An arginine in a loop near the target's N-terminus is the most distinctive residue of the site, lying among a lysine, two phenylalanines and several acidic residues. The target is a type I restriction enzyme R protein N-terminal domain-containing protein from Bifidobacterium, and the binder is an antibody Fv, numbered sequentially along each chain. All structures here are computer models, and all outcomes are predictions drawn from them, not measurements.

Target sequence: MSNTGFKVRFDENGDIVDILGGGCLKSTPEEKVRQRFIETLINEYHYPANTIRREVPIQHGSKELRDKDGNPVRADIVVYASKAACLNRDQGKINFVVECKQVRRRAGRRGENHP

Starting design: VH: EVQLVQSGAEVKKPGASVKVSCKASGYTFTKSYMYWVRQAPGQGLEWIGEILPGRGNTNFNEKFKSRATLTVDTSTSTAYLELSSLRSEDTAVYYCARSSRYDYWGQGTLVTVSS VL: DIQMTQSPSSLSASVGDRVTITCKASQNILFQLAWFQQKPGKAPKGLIYSAKKLASGVPSRFSGSGSGTDFTLTISSLQPEDFATYYCQQYIGTVITFGQGTKVEIK

Predicted structure:
Amino acid sequence: MSNTGFKVRFDENGDIVDILGGGCLKSTPEEKVRQRFIETLINEYHYPANTIRREVPIQHGSKELRDKDGNPVRADIVVYASKAACLNRDQGKINFVVECKQVRRRAGRRGENHP
Amino acid sequence: EVQLVQSGAEVKKPGASVKVSCKASGYTFTKSYMYWVRQAPGQGLEWIGEILPGRGNTNFNEKFKSRATLTVDTSTSTAYLELSSLRSEDTAVYYCARSSRYDYWGQGTLVTVSS
Amino acid sequence: DIQMTQSPSSLSASVGDRVTITCKASQNILFQLAWFQQKPGKAPKGLIYSAKKLASGVPSRFSGSGSGTDFTLTISSLQPEDFATYYCQQYIGTVITFGQGTKVEIK
Repeated sequence: MSNTGFKVRFDENGDIVDILGGGCLKSTPEEKVRQRFIETLINEYHYPANTIRREVPIQHGSKELRDKDGNPVRADIVVYASKAACLNRDQGKINFVVECKQVRRRAGRRGENHP
Repeated sequence: EVQLVQSGAEVKKPGASVKVSCKASGYTFTKSYMYWVRQAPGQGLEWIGEILPGRGNTNFNEKFKSRATLTVDTSTSTAYLELSSLRSEDTAVYYCARSSRYDYWGQGTLVTVSS
Repeated sequence: DIQMTQSPSSLSASVGDRVTITCKASQNILFQLAWFQQKPGKAPKGLIYSAKKLASGVPSRFSGSGSGTDFTLTISSLQPEDFATYYCQQYIGTVITFGQGTKVEIK
């Protein structure tokens, strides 16, 4: 097994170097989870990096889908069927979508665990 | 002002070890990767490895992994490269460097390995 | 490891010329490509990161382009202080690698 995998790195401010775009992103808990999952998709599941996009607006027909508050609905990660589908953001050729959730330990877990 | 100040030139015999220091100032030492790069006379740049000082995580070029050790002293904001089992081919200028966006390099440390 | 190959190995040009240096990666590195300038006897200096973004303090005559495997550094109007060796570097892999360098000589 070769060590040719991709690696999430941090810049001089401690912000994330976006594995996909190469620019810098604020190091929020949500973005850390998204970047680590993209790293896993590439390194462990072997999806080509050029088939993956982050924070993709979801379309219904020709119209951008919006939530109850009027905000655009975005998929956290989209894996397309091909690099051409990814380049064109072809929603009809999505392989799958990932929604990333941050898991936090509650303060009460210091002896108050609940099933 | 960001500065990376390296230790002075070293002359070593084959089989010895060398430890090069890199004192950082003007930024948060613990939050960004520090890498080590060398350049043999008349040659290009060769990445040795990296360390994230706040966590101690390291990655190495496989060529050096068995002989190179990267450490830090966070109380003095100093990074160290130790290279053991020196050979004449290890004669080079050794640089510490930080991050790609606000790129800073030490002045270099010449290590000469000769009998 | 991701191999980075630069072209040409060297070139000569006059002040005011447009200079183009290319860098090819052995596999897709997306946009995680940096360019460095090194003058004789000096440490390298970062010029471009993220394939096309200028580092702080770098003159606007320097520009970068490309993505994936094919990248270009352009100097729009060569100045006497641009005599140097230029290196590309990928930073997406677990192992960081540099191109072999391109020496730019001023006539």

Initially, target Arg9 forms a salt bridge with heavy-chain Glu50 and hydrogen bonds with the backbone of light-chain CDR-L3. Heavy-chain CDR-H3 meets target Asp11 and Glu12, while light-chain CDR-L1 follows target Asp18 through Gly22. Each design is made from, and compared with, the best so far, called the incumbent.

## Heavy-chain 99 and light-chain 53

Mutating heavy-chain Ser99 to Ala and light-chain Lys53 to Asn is predicted to impair binding greatly. Ser99, in CDR-H3, hydrogen-bonds to target Glu12, while Lys53, in CDR-L2, only grazes target Gly23. Alanine lacks the hydroxyl, but the variant yields no reliable complex, and neither mutation can be singled out.

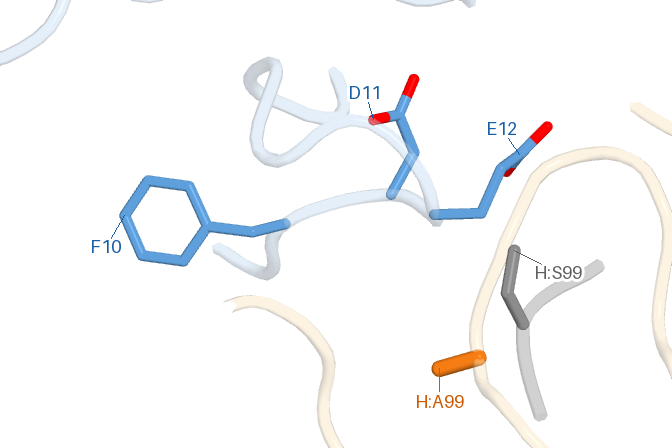
Heavy-chain Ser99 to Ala overlaid on the incumbent near target Phe10, Asp11 and Glu12, with the old side chain gray, the new orange and the target blue. Here and below, any dashes link polar atoms that lie close in one sampled model; the text counts only contacts that most of the models share.

## Heavy-chain 102 and light-chain 31

With heavy-chain Tyr102 to Arg and light-chain Phe31 to Trp, the modelled interaction gets much weaker. Tyr102 in CDR-H3 rests against target Glu12, and Phe31 in CDR-L1 against target Gly21. The larger indole may crowd the target backbone, or arginine may replace the tyrosine ring poorly; the new geometry is too uncertain to decide.

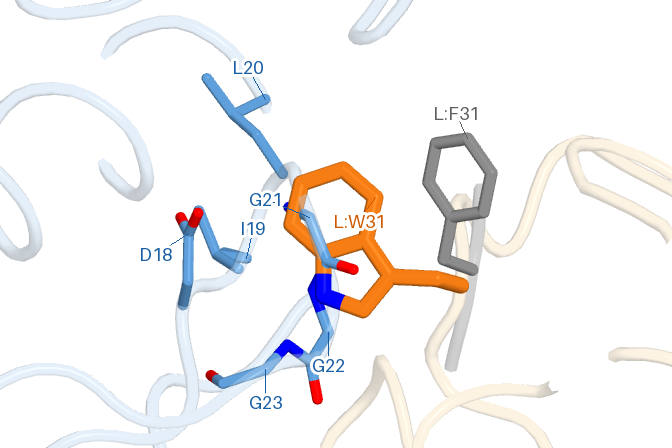
Light-chain Phe31 to Trp overlaid on the incumbent beside target Asp18 through Gly23.

## Heavy-chain 98 and light-chain 92

Heavy-chain Arg98 to Asp with light-chain Ile92 to Pro is predicted to be severely damaging. Arg98 adjoins target Glu12, which aspartate could repel. Ile92 contacts target Phe6 and Ile19 and shares a backbone hydrogen bond with target Lys7, an arrangement proline could distort. No dependable structure tests either inference.

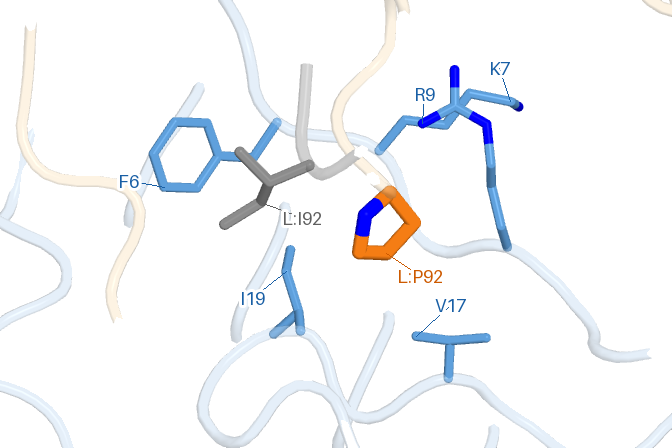
Light-chain Ile92 to Pro superimposed on the incumbent among target Phe6, Lys7 and Ile19.

## Heavy-chain 33 as aspartate

Heavy-chain Tyr33 to Asp is predicted to be tolerated, and the incumbent stays. The CDR-H1 tyrosine hydrogen-bonds to target Lys7 and lies against it and Arg9, whereas aspartate only brushes target Arg9 and Phe10. A new salt bridge from heavy-chain Glu50 to target Lys7 may offset the loss.

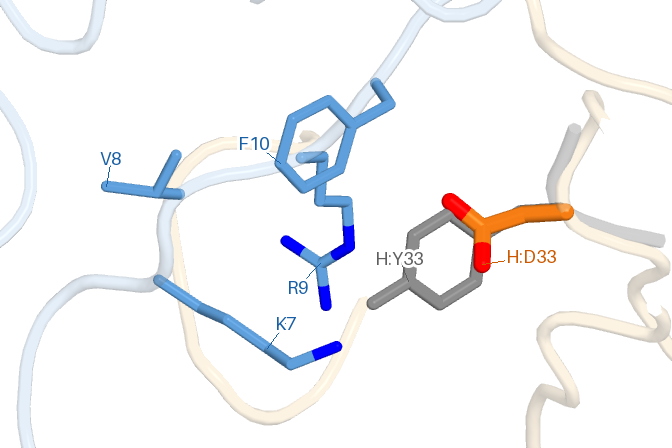
Heavy-chain Tyr33 to Asp beside target Lys7, Arg9 and Phe10.

## Light-chain 30 and 92

Changing light-chain Leu30 to Met and Ile92 to Trp makes the modelled interaction far weaker. Leu30 meets target Leu20 and Ala49, and Ile92 covers target Phe6 and Ile19. Both replacements remain hydrophobic, so shape is a plausible problem, although the variant cannot be placed reliably.

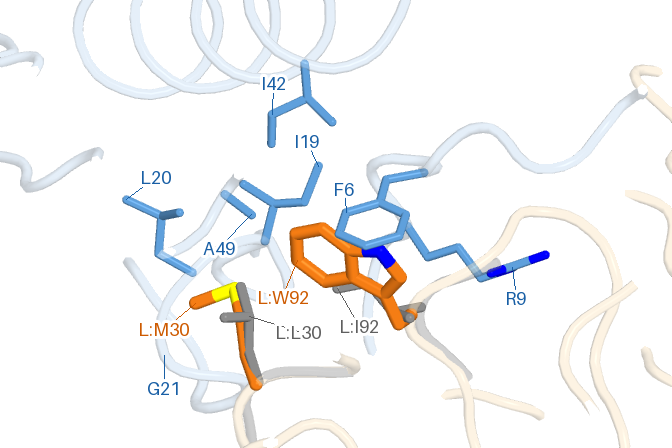
Light-chain Leu30 to Met and Ile92 to Trp overlaid on the incumbent near target Phe6, Ile19, Leu20 and Ala49.

## Heavy-chain 33 as histidine

Heavy-chain Tyr33 to His leaves predicted binding about the same and is not retained. Histidine gives up the contacts with target Lys7 but lies against target Arg9 and Phe10. Together with the aspartate result, this suggests that the tyrosine's hydrogen bond is dispensable.

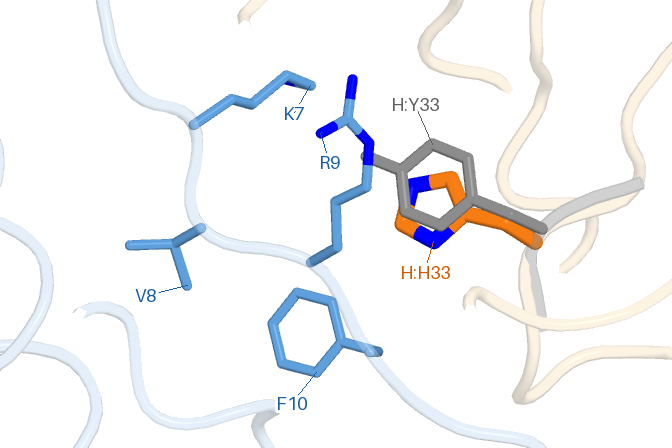
Heavy-chain Tyr33 to His with target Lys7 through Phe10.

## Heavy-chain 33 and 99, light-chain 31

Combining heavy-chain Tyr33 to Asp, heavy-chain Ser99 to Ala and light-chain Phe31 to Asn is predicted to improve binding greatly, and all three pass into the new incumbent. Asp33 loses the tyrosine's hold on target Lys7, but stays against target Arg9 and hydrogen-bonds to the backbone of target Phe10. Asn31 keeps the contact with target Gly21 and adds a hydrogen bond to its backbone, which a phenyl ring cannot supply. Ala99 loses the bond to target Glu12, while heavy-chain Ser32 gains one to the backbone of target Asp11.

A small amide suits the accessible backbone of a glycine, making Asn31 an attractive explanation. However, it is never tested alone. Asp33 is neutral by itself and Ala99 also occurs in a damaging pair, so the gain may depend on the combination.

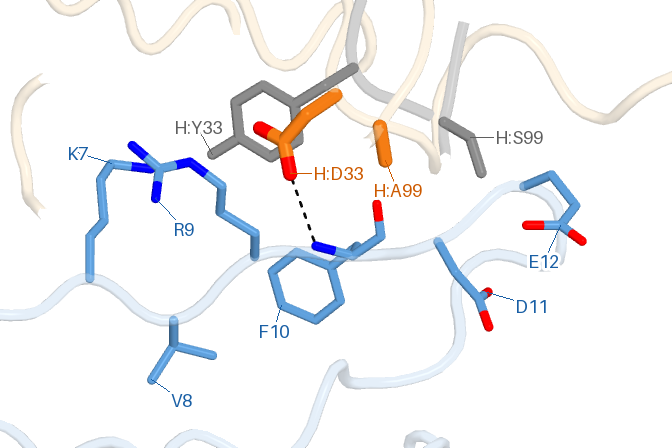
Heavy-chain Tyr33 to Asp and Ser99 to Ala along target Lys7 through Glu12.

## Heavy-chain 27, 33 and 101

The heavy-chain mutations Tyr27 to Asn, Asp33 to Glu and Arg101 to Asn are predicted to impair binding severely. In the incumbent, Tyr27 skims target Glu12, Asp33 bonds to the backbone of target Phe10, and Arg101 leans on target Cys24. Glutamate's extra methylene might misplace the carboxylate, but without a trustworthy model the three effects remain inseparable.

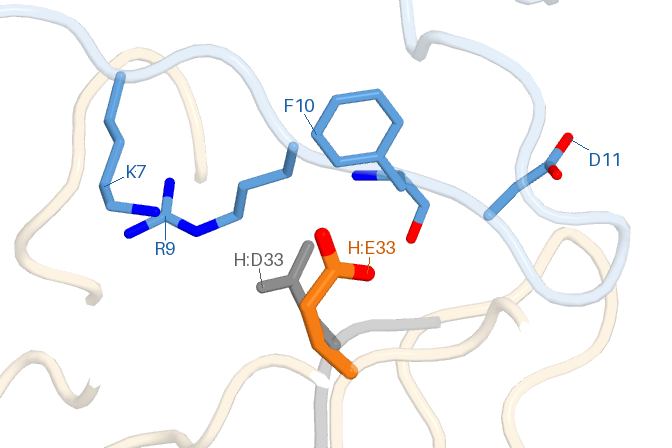
Heavy-chain Asp33 to Glu superimposed on the incumbent near target Arg9, Phe10 and Asp11.

## Light-chain 92 as valine

Light-chain Ile92 to Val is predicted to be advantageous and is carried forward. Valine gives up target Ile19 but preserves the contact with target Phe6 and the backbone bond to target Lys7. Light-chain Gln32 now hydrogen-bonds to the backbone of target Ile19 and touches Gly21, and light-chain Asn28 reaches target Asn50. Removing one carbon while keeping the branched shape may let CDR-L1 settle closer.

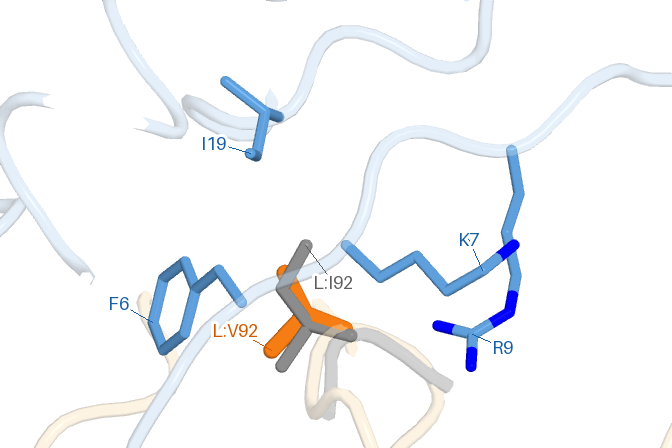
Light-chain Ile92 to Val among target Phe6, Lys7, Arg9 and Ile19.

## Heavy-chain 50 and 52, light-chain 91

With heavy-chain Glu50 to Trp, heavy-chain Leu52 to Ile and light-chain Tyr91 to Glu, the modelled interaction gets much weaker. In CDR-H2, Glu50 pairs with target Lys7 and Arg9, and Leu52 touches target Phe10; the backbone of light-chain Tyr91 bonds to target Arg9. Losing the salt bridges is a likely cost, though it is not isolated and no credible complex emerges.

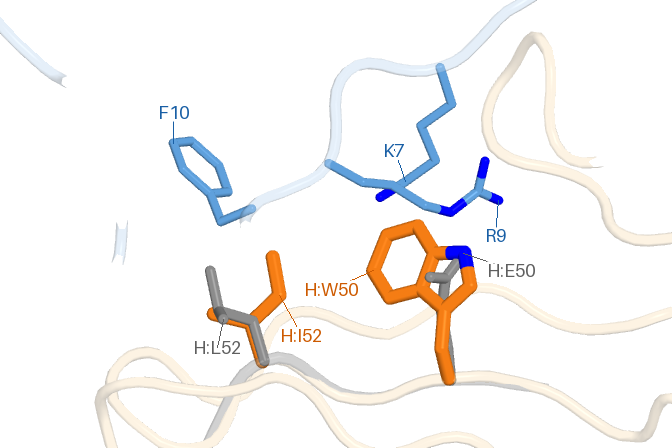
Heavy-chain Glu50 to Trp and Leu52 to Ile overlaid on the incumbent beside target Lys7, Arg9 and Phe10.

## Light-chain 94 as isoleucine

Light-chain Thr94 to Ile is predicted to be tolerated, without displacing the incumbent. This CDR-L3 residue keeps its backbone bonds to target Gly5 and Arg9. It exchanges the hydroxyl's bond to Gly5 for packing against target Asn3, Gly5 and Phe6, apparently an even trade.

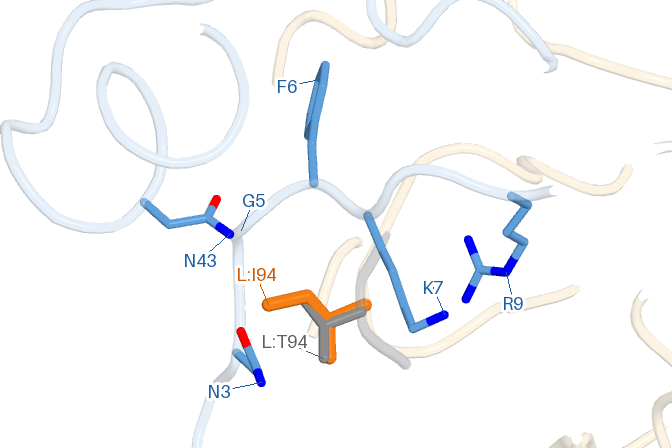
Light-chain Thr94 to Ile with target Asn3, Gly5, Phe6 and Arg9.

## Heavy-chain 59

Mutating heavy-chain Asn59 to Asp makes little difference to predicted binding, so the incumbent stands. The CDR-H2 residue remains against target Lys7 and adds a salt bridge to it. Heavy-chain Glu50 already pairs with that lysine, so a second carboxylate may barely repay the cost of shedding water.

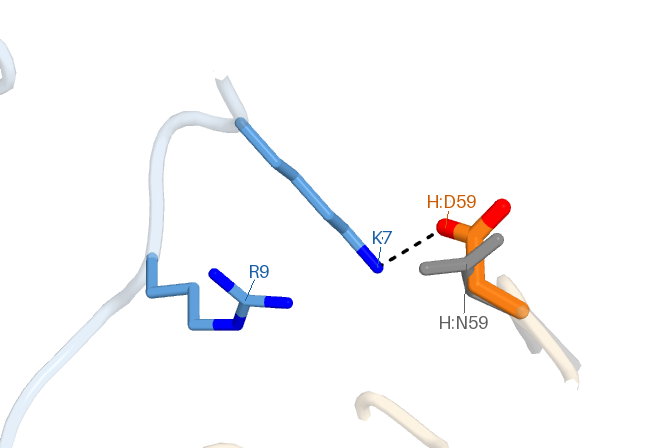
Heavy-chain Asn59 to Asp near target Lys7 and Arg9.

## Light-chain 92 as phenylalanine

Light-chain Val92 to Phe is predicted to be highly damaging. Valine fits against target Phe6 with its backbone bonded to target Lys7, whereas the variant has no well-defined binding mode. This single mutation suggests a size limit, consistent with the gain from valine and the loss in the design containing Trp92.

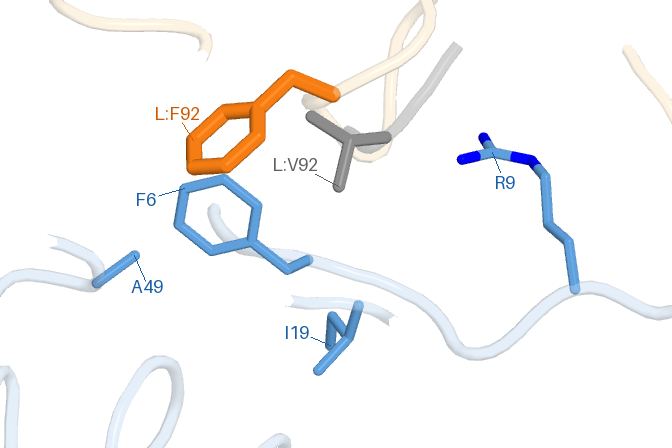
Light-chain Val92 to Phe superimposed on the incumbent among target Phe6, Ile19 and Ala49.

## Light-chain 94 as valine

After light-chain Thr94 to Val, the modelled interaction is essentially unchanged, and threonine stays. Valine replaces the hydroxyl's bond with packing against target Gly5 and Phe6, while the backbone bonds persist. The main chain seems to matter more than the choice among these branched residues.

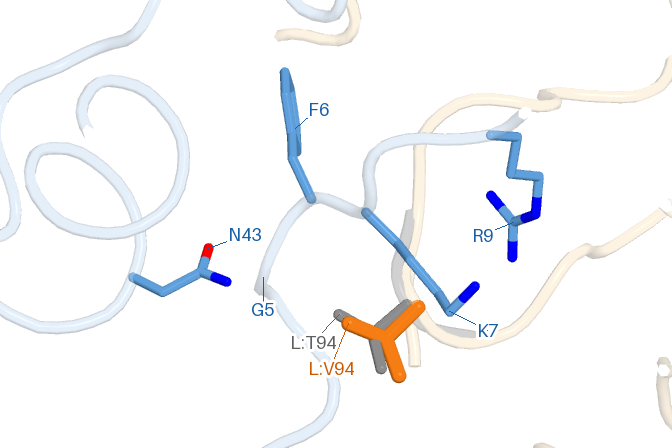
Light-chain Thr94 to Val beside target Gly5, Phe6 and Arg9.

## Heavy-chain 98 and 104

With heavy-chain Arg98 to Ile and Tyr104 to His, the modelled interaction gets stronger, and both CDR-H3 mutations are kept. Ile98 lies against target Glu12 as arginine does, and neither residue at 104 contacts the target consistently. Heavy-chain Tyr27 gains packing against Glu12 and heavy-chain Ser32 bonds to its backbone, although heavy-chain Lys31 loses target Gly14. A small adjustment of CDR-H1 may be responsible, but neither mutation can take sole credit.

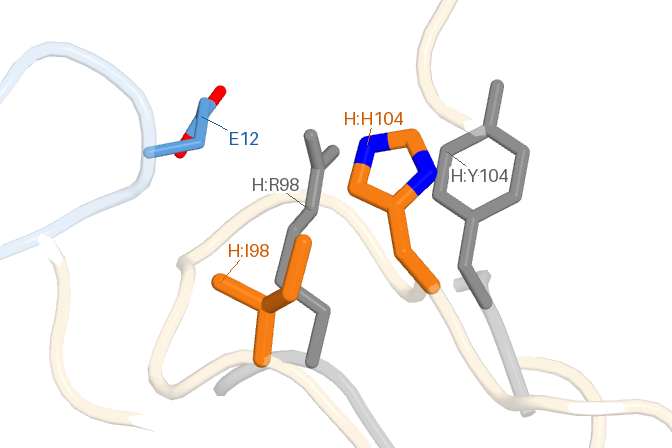
Heavy-chain Arg98 to Ile and Tyr104 to His with target Glu12.

## Light-chain 96

Light-chain Ile96 to Trp is predicted to impair binding greatly. The CDR-L3 isoleucine sits against target Arg9. An indole could push that arginine away from its polar partners, though no reliable structure shows this.

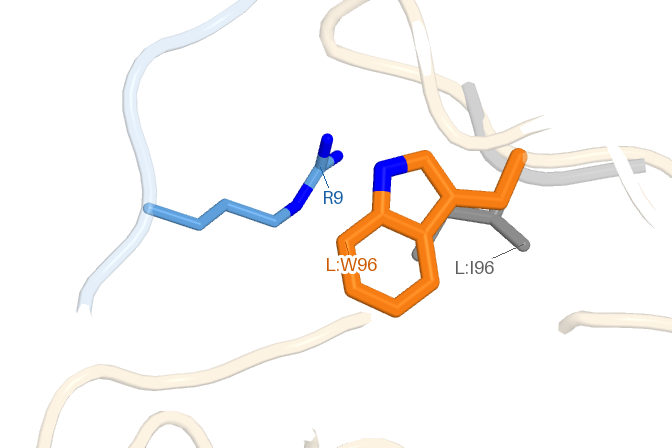
Light-chain Ile96 to Trp overlaid on the incumbent beside target Arg9.

## The resulting interface

The best design carries heavy-chain Tyr33 to Asp, Arg98 to Ile, Ser99 to Ala and Tyr104 to His, with light-chain Phe31 to Asn and Ile92 to Val. Its predicted binding is far better than that of the starting design.

Final design: VH: EVQLVQSGAEVKKPGASVKVSCKASGYTFTKSDMYWVRQAPGQGLEWIGEILPGRGNTNFNEKFKSRATLTVDTSTSTAYLELSSLRSEDTAVYYCAIASRYDHWGQGTLVTVSS VL: DIQMTQSPSSLSASVGDRVTITCKASQNILNQLAWFQQKPGKAPKGLIYSAKKLASGVPSRFSGSGSGTDFTLTISSLQPEDFATYYCQQYVGTVITFGQGTKVEIK

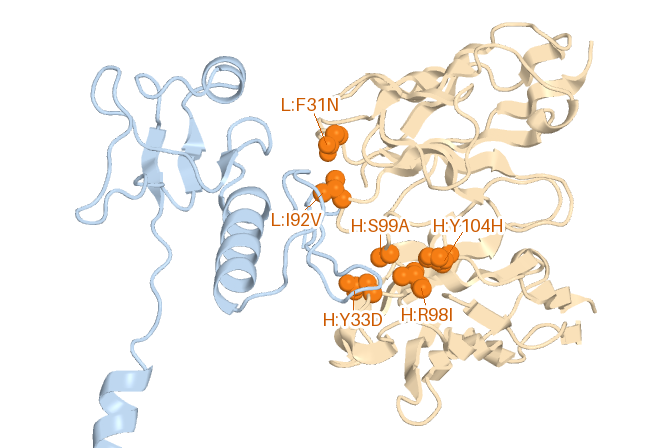
The final complex, with the target pale blue, the binder pale orange and the mutated side chains as orange spheres.

The predictions favor a binder that surrounds target Arg9 with an acid at heavy-chain 50, the CDR-L3 backbone and a moderate aliphatic side chain at light-chain 96. Target Phe6 is best met by a small branched residue at light-chain 92, alongside light-chain Leu30. Short polar residues that bond to the target backbone are favored at heavy-chain 33 and light-chain 31, as is isoleucine at heavy-chain 98 beside target Glu12, though each is supported only in combination with other mutations.

Light-chain 94 accepts threonine, valine or isoleucine, and an extra acid at heavy-chain 59 brings no clear predicted gain. The clearest changes to avoid are large aromatic residues at light-chain 92 and 96. Proline at light-chain 92 and loss of the acid at heavy-chain 50 are also disfavored, on the less direct evidence of combined mutations.